Mutating a nanobody against Factor VIII intron 22 protein

The target is Factor VIII intron 22 protein from Entelegynae, possibly a single domain of it: MYLEVGQSLRQLSRIKESIPYFLKAAELHRSCALSYINDIKQISDCRVVTGDYDGALNILTEIQTIAEKEGYKENGERIGAFTEILNEVEVTRILLLLLLQPPKYKLNPEHAKLLDRYANMDIEPVDYIDEDLYLLIQSLMIAIEERNESALLHLERDIWPKLNGQQNDILNEILKKYRDYALILPID

The starting binder is a nanobody, numbered sequentially along its chain, as is the target: QVQLVESGGGLVQAGGSLRLSCAASGSIRSAKLMGWYRQAPGKQRELVATIILQVITKYADSVKGRFTISRDNAKNTVYLQMNSLKPEDTAVYYCRHRRRRRSKRNIYWGQGTQVTVSS

Computed backbone of the complex, before any changes:
Amino acid sequence: MYLEVGQSLRQLSRIKESIPYFLKAAELHRSCALSYINDIKQISDCRVVTGDYDGALNILTEIQTIAEKEGYKENGERIGAFTEILNEVEVTRILLLLLLQPPKYKLNPEHAKLLDRYANMDIEPVDYIDEDLYLLIQSLMIAIEERNESALLHLERDIWPKLNGQQNDILNEILKKYRDYALILPID
Amino acid sequence: QVQLVESGGGLVQAGGSLRLSCAASGSIRSAKLMGWYRQAPGKQRELVATIILQVITKYADSVKGRFTISRDNAKNTVYLQMNSLKPEDTAVYYCRHRRRRRSKRNIYWGQGTQVTVSS
């Protein structure tokens, strides 16, 4: 009931009105990790759409914590549904961090750890992240740091097919910070 | 298994130049990361320069503007051009590749070549 009403409000572009319904659905699903994650992921999506990127990051970090706690079988093997959740959550988190560019003093330990993992050329990606995407995101970080507009254009083309719609919207917001490239449209 | 062989090290006066070569036993087009590391006596090995996905280069702050990494895919060789050398550049320089993962091992190191910069 509440989840379906929230989803209907989202489809009607009544984004802020949908959030209380997703919160209620999450409360009712608190004993089932997958249902709870699905509900609060709706809230994260709404917050991205309304430009509340810090609020979205907080939810995605909570999802990561739950997935790491609940997402393993007794034998230590990851439950398959959590692999896809962890992939989407990590990619969205790193893109939001690249968009927000928080100063060191505002950077909580979980965000700092994620940024450090992508900045270090000696660390391999976690098993739920594609190696090519990991290297592309590392390259994106370098291109942003150096303000390399030519590299950003090249990277966007290669990154775009590996991202979902929301993640590509975040990527576009990152790239808007480089005024000249606003005239360069994705060819695909 | 890929083998990497460094060459071009030696003794040079401060302000001088050296060019290091890293010859690979197979095609370097499959390498995702290619780079140079160095280890001075009593210090940890550190990244000097890297090429990412054949396109993006990154340098340690201490060598920016003085060192240039490049590649020759036809010769399966990665180079490090080192200009304006300083005594603090003295170290063993190691070549490292990370290749497409097709097994558990995808990272390869060379044996190292000594660079000594005298004042």

All structures and binding effects described here are computed predictions, not measurements.

1. The first mutant carries I107->L in CDR3, where the isoleucine only grazes target E124. This variant shows reduced predicted binding, and the starting design remains the parent sequence. The mutant cannot be placed reliably on the target. Leucine merely moves a branch of the side chain, and so marginal a contact does not explain the loss.

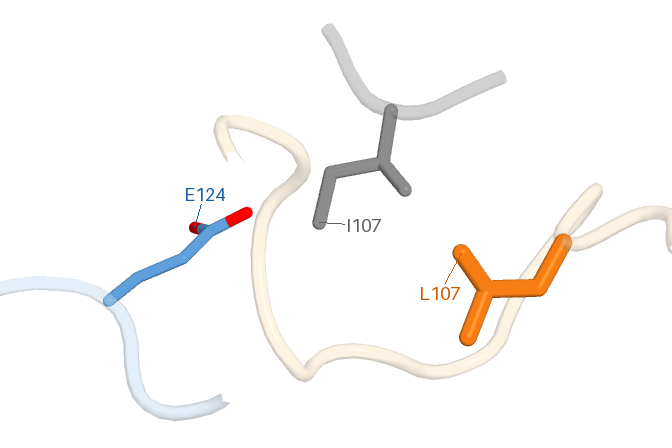
I107->L near target E124, overlaid on the parent's pose, with the old side chain gray, the new one orange and target residues blue. Throughout, dashed lines are the polar contacts of just the one model drawn; only those that persist from model to model count as bonds in the text.

2. Next, R96->E is paired with I107->Y. In CDR3, R96 forms a salt bridge with target D122, while I107 lies at the edge of E124. Under these mutations, predicted affinity falls sharply, and the parent stays. No dependable pose emerges. A glutamate facing an aspartate would plausibly be repelled, but the bulky tyrosine may share the blame.

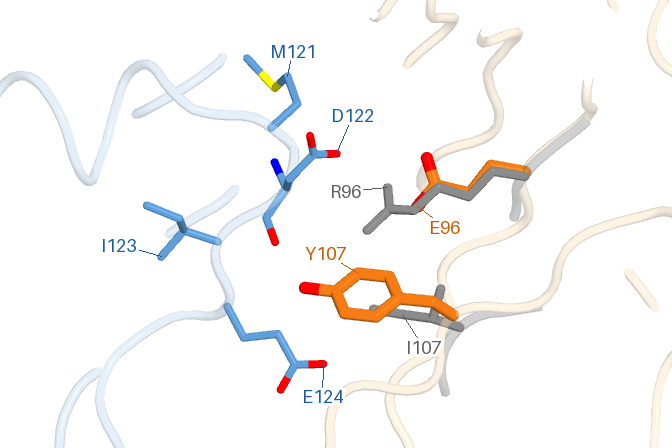
R96->E and I107->Y overlaid on the parent's pose, with target M121, D122, I123 and E124.

3. This mutant combines I56->V with R102->D. I56 in CDR2 rests against target S139 and I142, whereas R102 in CDR3 has no lasting contact. I would call the pair a large predicted win, and it becomes the parent sequence. V56 keeps the same partners, and D102 also stays clear of the target. The smaller valine may sit more comfortably against the helix, or the aspartate may ease repulsion within an arginine-rich loop. Neither mutation is tested alone.

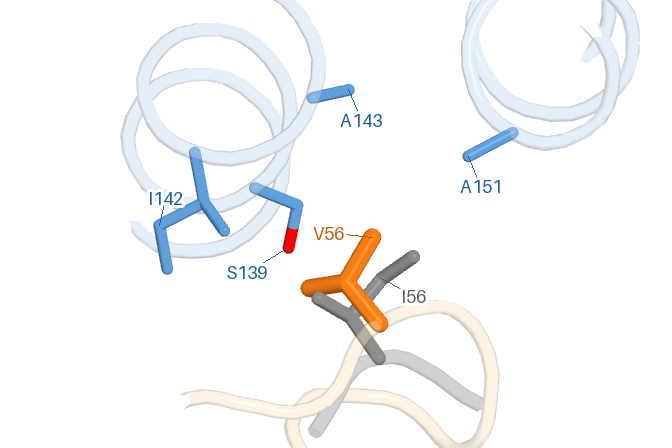
I56->V with target S139, I142, A143 and A151.

4. K32->L replaces a CDR1 lysine that forms salt bridges with target E131 and D132 and lies against E131 and L135. Placed in the parent sequence, it shifts predicted binding strongly for the worse and is discarded. The model finds no convincing pose. Lysine offers a nonpolar stem to L135 and a positive tip to the acids, and leucine presumably fails because it can imitate only the stem.

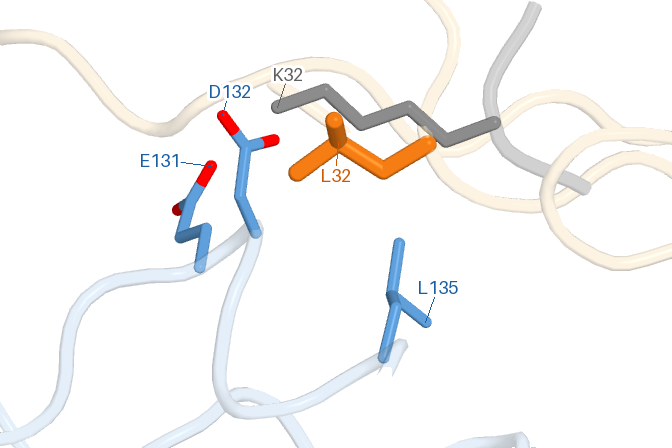
K32->L with target E131, D132 and L135.

5. L53->F alters a CDR2 leucine nestled against target L135 and L136. The variant shows weaker predicted binding and is not kept. F53 touches the same leucines, and binder K32 and I52 gain packing against target D132 and L135, respectively. However, K32 loses its salt bridge to target E131, and binder V55 loses contact with target L155. The larger ring probably nudges its neighbors out of position.

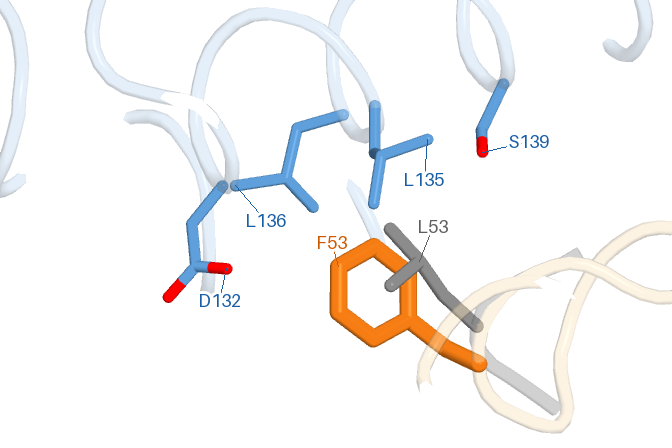
L53->F with target D132, L135, L136 and S139.

6. V55->Y and V56->S change adjacent CDR2 residues. V55 contacts target A151 and L155, and V56 contacts S139 and I142. Under this pair, computed affinity drops steeply, so the parent stands. The binding pose becomes uncertain. Tyrosine may be too bulky for its site, and serine gives up nonpolar surface facing I142. Either could account for the result.

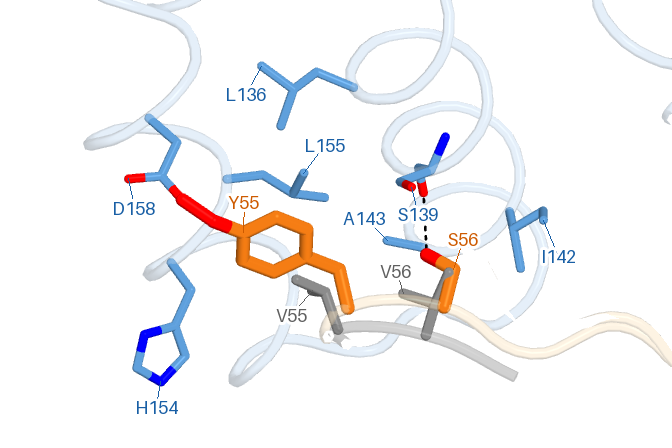
V55->Y and V56->S with target L136, S139, I142, A143, H154, L155 and D158.

7. Here L33->N accompanies R101->N. L33 in CDR1 leans on target L135, and R101 in CDR3 makes a salt bridge with E124. I would count this mutant a predicted loss, and it is set aside. N33 only brushes target M121 and Q138, while N101 has no consistent partner. Binder R98 takes up a salt bridge with E124, but that apparently does not make up for the lost hydrophobic contact, the lost charge at position 101, or both.

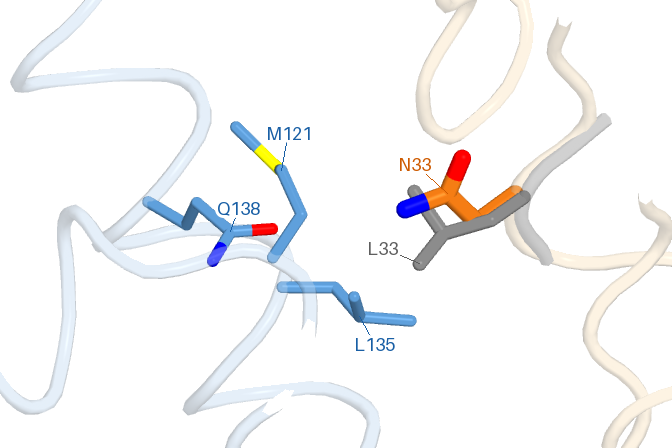
L33->N with target M121, L135 and Q138.

8. R96->G and R98->K both fall in CDR3. R96 pairs with target D122, while R98 skims M121, I123, E124 and E131. Introduced into the parent sequence, they move predicted binding far in the unfavorable direction and are dropped. G96 no longer engages the target, and K98 only grazes E131. Binder L33 also loses target L135, and framework Y37 loses its hydrogen bond to target D122. Glycine may loosen the base of the loop and disturb nearby residues, though the lysine could contribute.

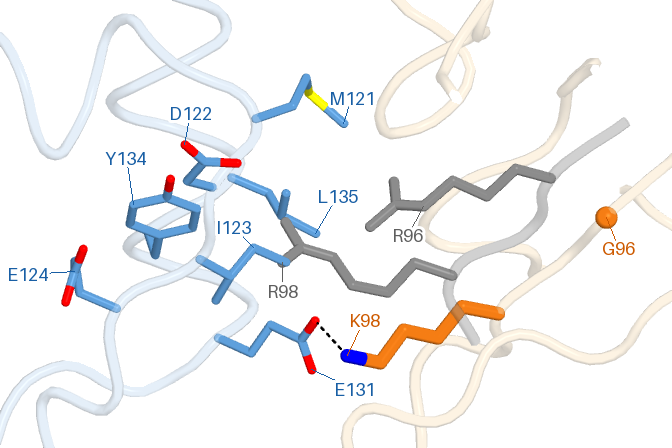
R96->G and R98->K with target M121, D122, I123, E124, E131, Y134 and L135.

9. This mutant joins M34->V in CDR1 with T57->S in CDR2. M34 makes no regular contact with the target, and T57 only just reaches I142 and E146. The variant shows improved predicted binding and becomes the parent sequence. V34 and S57 are just as peripheral as the residues they replace, so contacts do not explain the gain. Position 34 usually points into a nanobody's core, which makes an indirect effect on loop shape conceivable.

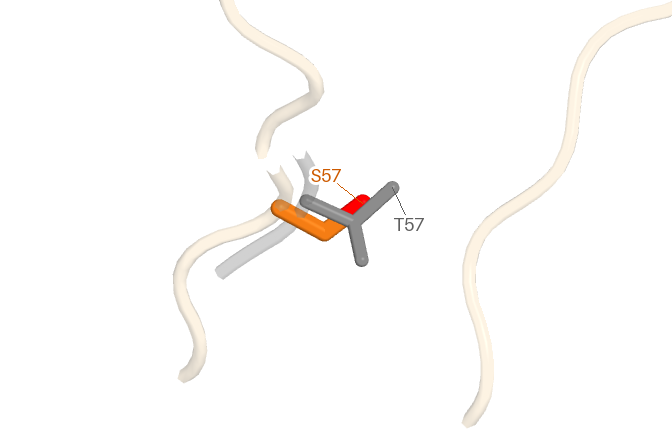
T57->S, with no target residue near enough to be drawn.

10. L33->I exchanges the CDR1 leucine that contacts target L135 for its isomer. Under this mutation, predicted affinity moves downward, and the parent is retained. I33 still meets L135, and binder R98 gains a salt bridge with target E131. Binder K58, however, loses its hydrogen bond to the backbone of target A119 and its packing against M121. Isoleucine's shape may seat the binder a little differently, at a cost elsewhere in the interface.

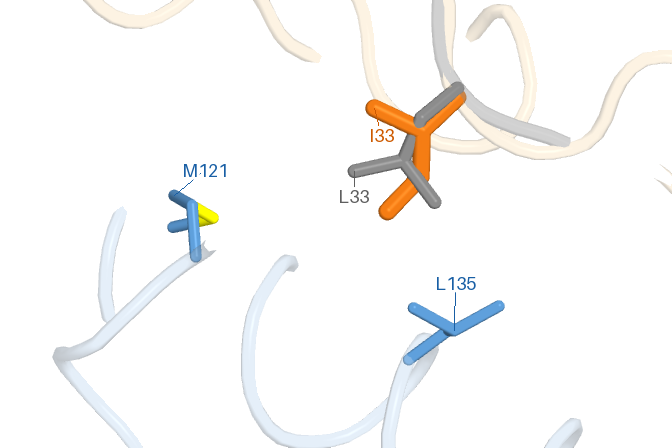
L33->I with target M121 and L135.

11. K32->R is combined with R98->L. K32 forms salt bridges with target E131 and D132 and lies along L135, while R98 lightly touches M121, E124, E131 and L135. I would call this a heavy predicted loss, and neither mutation is kept. No trustworthy pose results. Arginine preserves the charge at position 32 but has a broader tip that may fit poorly, and L98 removes a positive charge from an acidic neighborhood. Their effects cannot be separated.

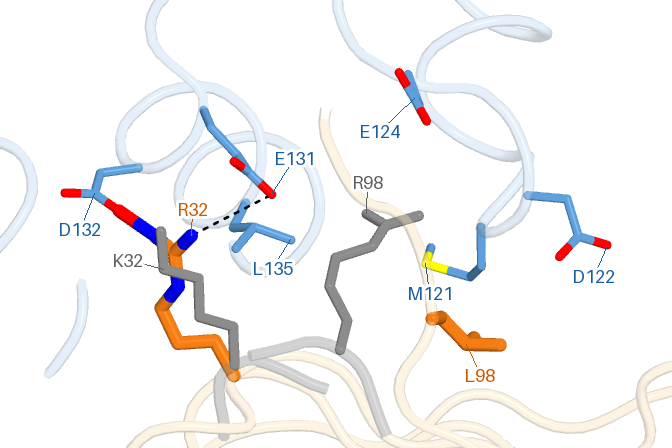
K32->R and R98->L with target M121, D122, E124, E131, D132 and L135.

12. V55->I adds one carbon to the CDR2 residue that sits against target A151 and L155. In the parent sequence, it shifts predicted binding favorably and is carried forward. I55 keeps those partners and also reaches target H154, while binder I52 gains contact with target L135. This site seems to have room for a modest aliphatic extension, although perhaps not for the tyrosine of mutant 6.

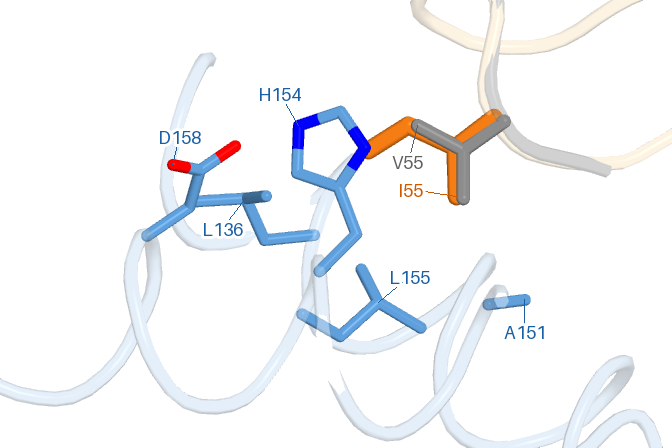
V55->I with target L136, A151, H154, L155 and D158.

13. I52->L and V56->L put leucine at two CDR2 positions. I52 lies against target M121 and L135, and V56 against S139 and I142. The variant shows greatly reduced predicted binding and is rejected. Its placement on the target is unresolved. Both original residues branch at the beta carbon, next to the backbone, whereas leucine branches farther out. One or both sites may therefore depend on shape as well as hydrophobicity.

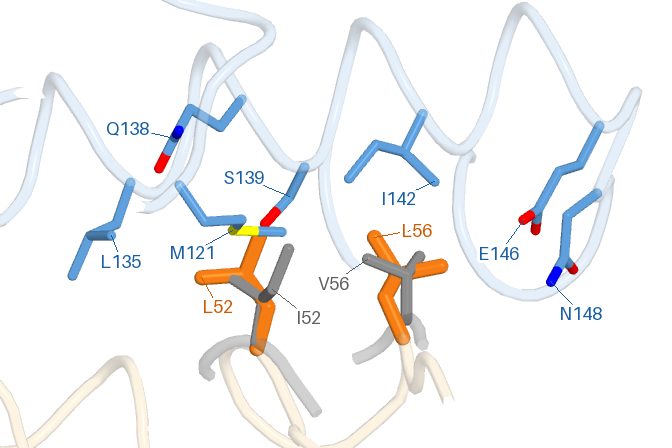
I52->L and V56->L with target M121, L135, Q138, S139, I142, E146 and N148.

14. L33->D is paired with R96->Q. L33 now contacts target M121 and L135, and R96 forms its salt bridge with D122. Under these mutations, modelled affinity falls a long way, leaving the parent unchanged. The model settles on no clear pose. Aspartate would bring a negative charge onto a hydrophobic patch flanked by acids, a likely penalty. Glutamine also removes the charge at position 96, so the cause is not isolated.

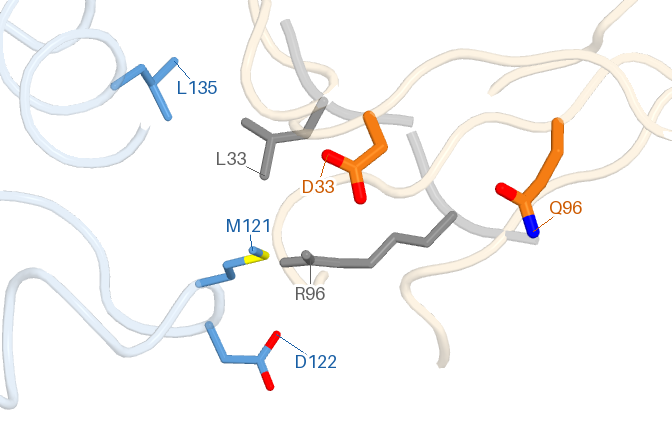
L33->D and R96->Q with target M121, D122 and L135.

15. L33->V shortens the CDR1 side chain that rests on target M121 and L135. I would call it a predicted win, and it becomes the parent sequence. V33 keeps only L135, but binder T50 now contacts target M121, and binder R98 forms salt bridges with target E124 and E131. In exchange, binder K58 loses M121, and R96 loses its salt bridge to D122. Since isoleucine, also beta-branched, fares worse in mutant 10, valine's smaller size is the likelier advantage, perhaps letting its neighbors settle against the target.

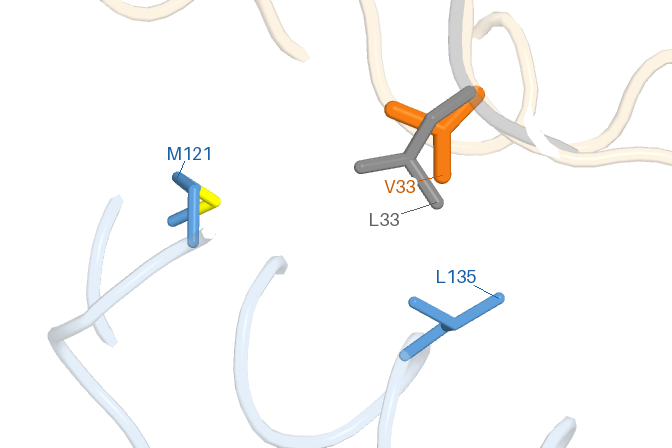
L33->V with target M121 and L135.

16. A31->I in CDR1 comes with S57->E in CDR2. A31 has no persistent target contact, and S57 grazes I142 and E146. Added to the parent sequence, the pair shifts predicted binding unfavorably and is not kept. I31 remains out of contact, and E57 remains marginal. Binder R96 regains its salt bridge with target D122, but K32 loses its bridge to target E131, K58 its hydrogen bond to A119, and R98 its contact with L135. Repulsion between E57 and target E146, or added bulk beside K32, could be responsible.

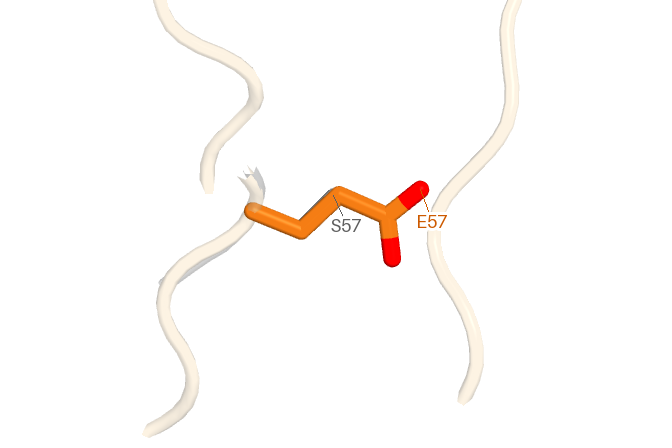
S57->E, with no target residue close enough to appear.

The best design overall is mutant 15, which carries L33->V, M34->V, V55->I, I56->V, T57->S and R102->D. It is predicted to bind far better than the starting design, with a confidently modelled interface.

Its sequence is: QVQLVESGGGLVQAGGSLRLSCAASGSIRSAKVVGWYRQAPGKQRELVATIILQIVSKYADSVKGRFTISRDNAKNTVYLQMNSLKPEDTAVYYCRHRRRRDSKRNIYWGQGTQVTVSS

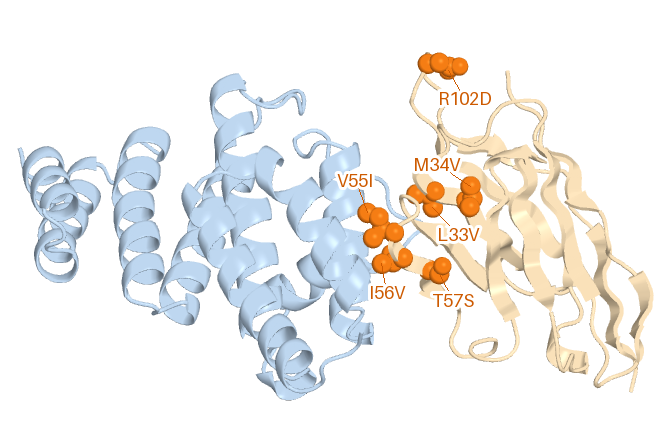
The whole final complex, with the target pale blue, the binder pale orange and the side chains that differ from the start as orange spheres.

The predictions favor a binder that covers this target's hydrophobic surface with closely fitted aliphatic side chains. Binder V33, I52 and L53 gather around target L135, with L53 also reaching L136, while L47, T50 and I52 cover target M121. Binder I55 meets target A151, H154 and L155, and V56 meets S139 and I142. Size and shape appear to matter, with valine preferred at position 33, isoleucine at 55 and leucine over phenylalanine at 53.

Around this core, the predictions favor positive charges and hydrogen-bond donors. Binder K32 pairs with target E131 and D132, and R98 with E124 and E131. Binder Y37 hydrogen-bonds to target D122, N106 to E131, and K58 to the backbone of A119. R96 is prudent to keep, since every mutant replacing it fares much worse, although each carries a second mutation and the best design lacks its salt bridge.

The predictions argue against removing the charge at position 32, placing an aromatic ring at 53, or substituting isoleucine at 33 or leucine at 107. With less certainty, because the mutations come in pairs, they also disfavor polar residues at 33 and 56, tyrosine at 55, leucine at 52 and 56, and new acidic side chains facing the target's own.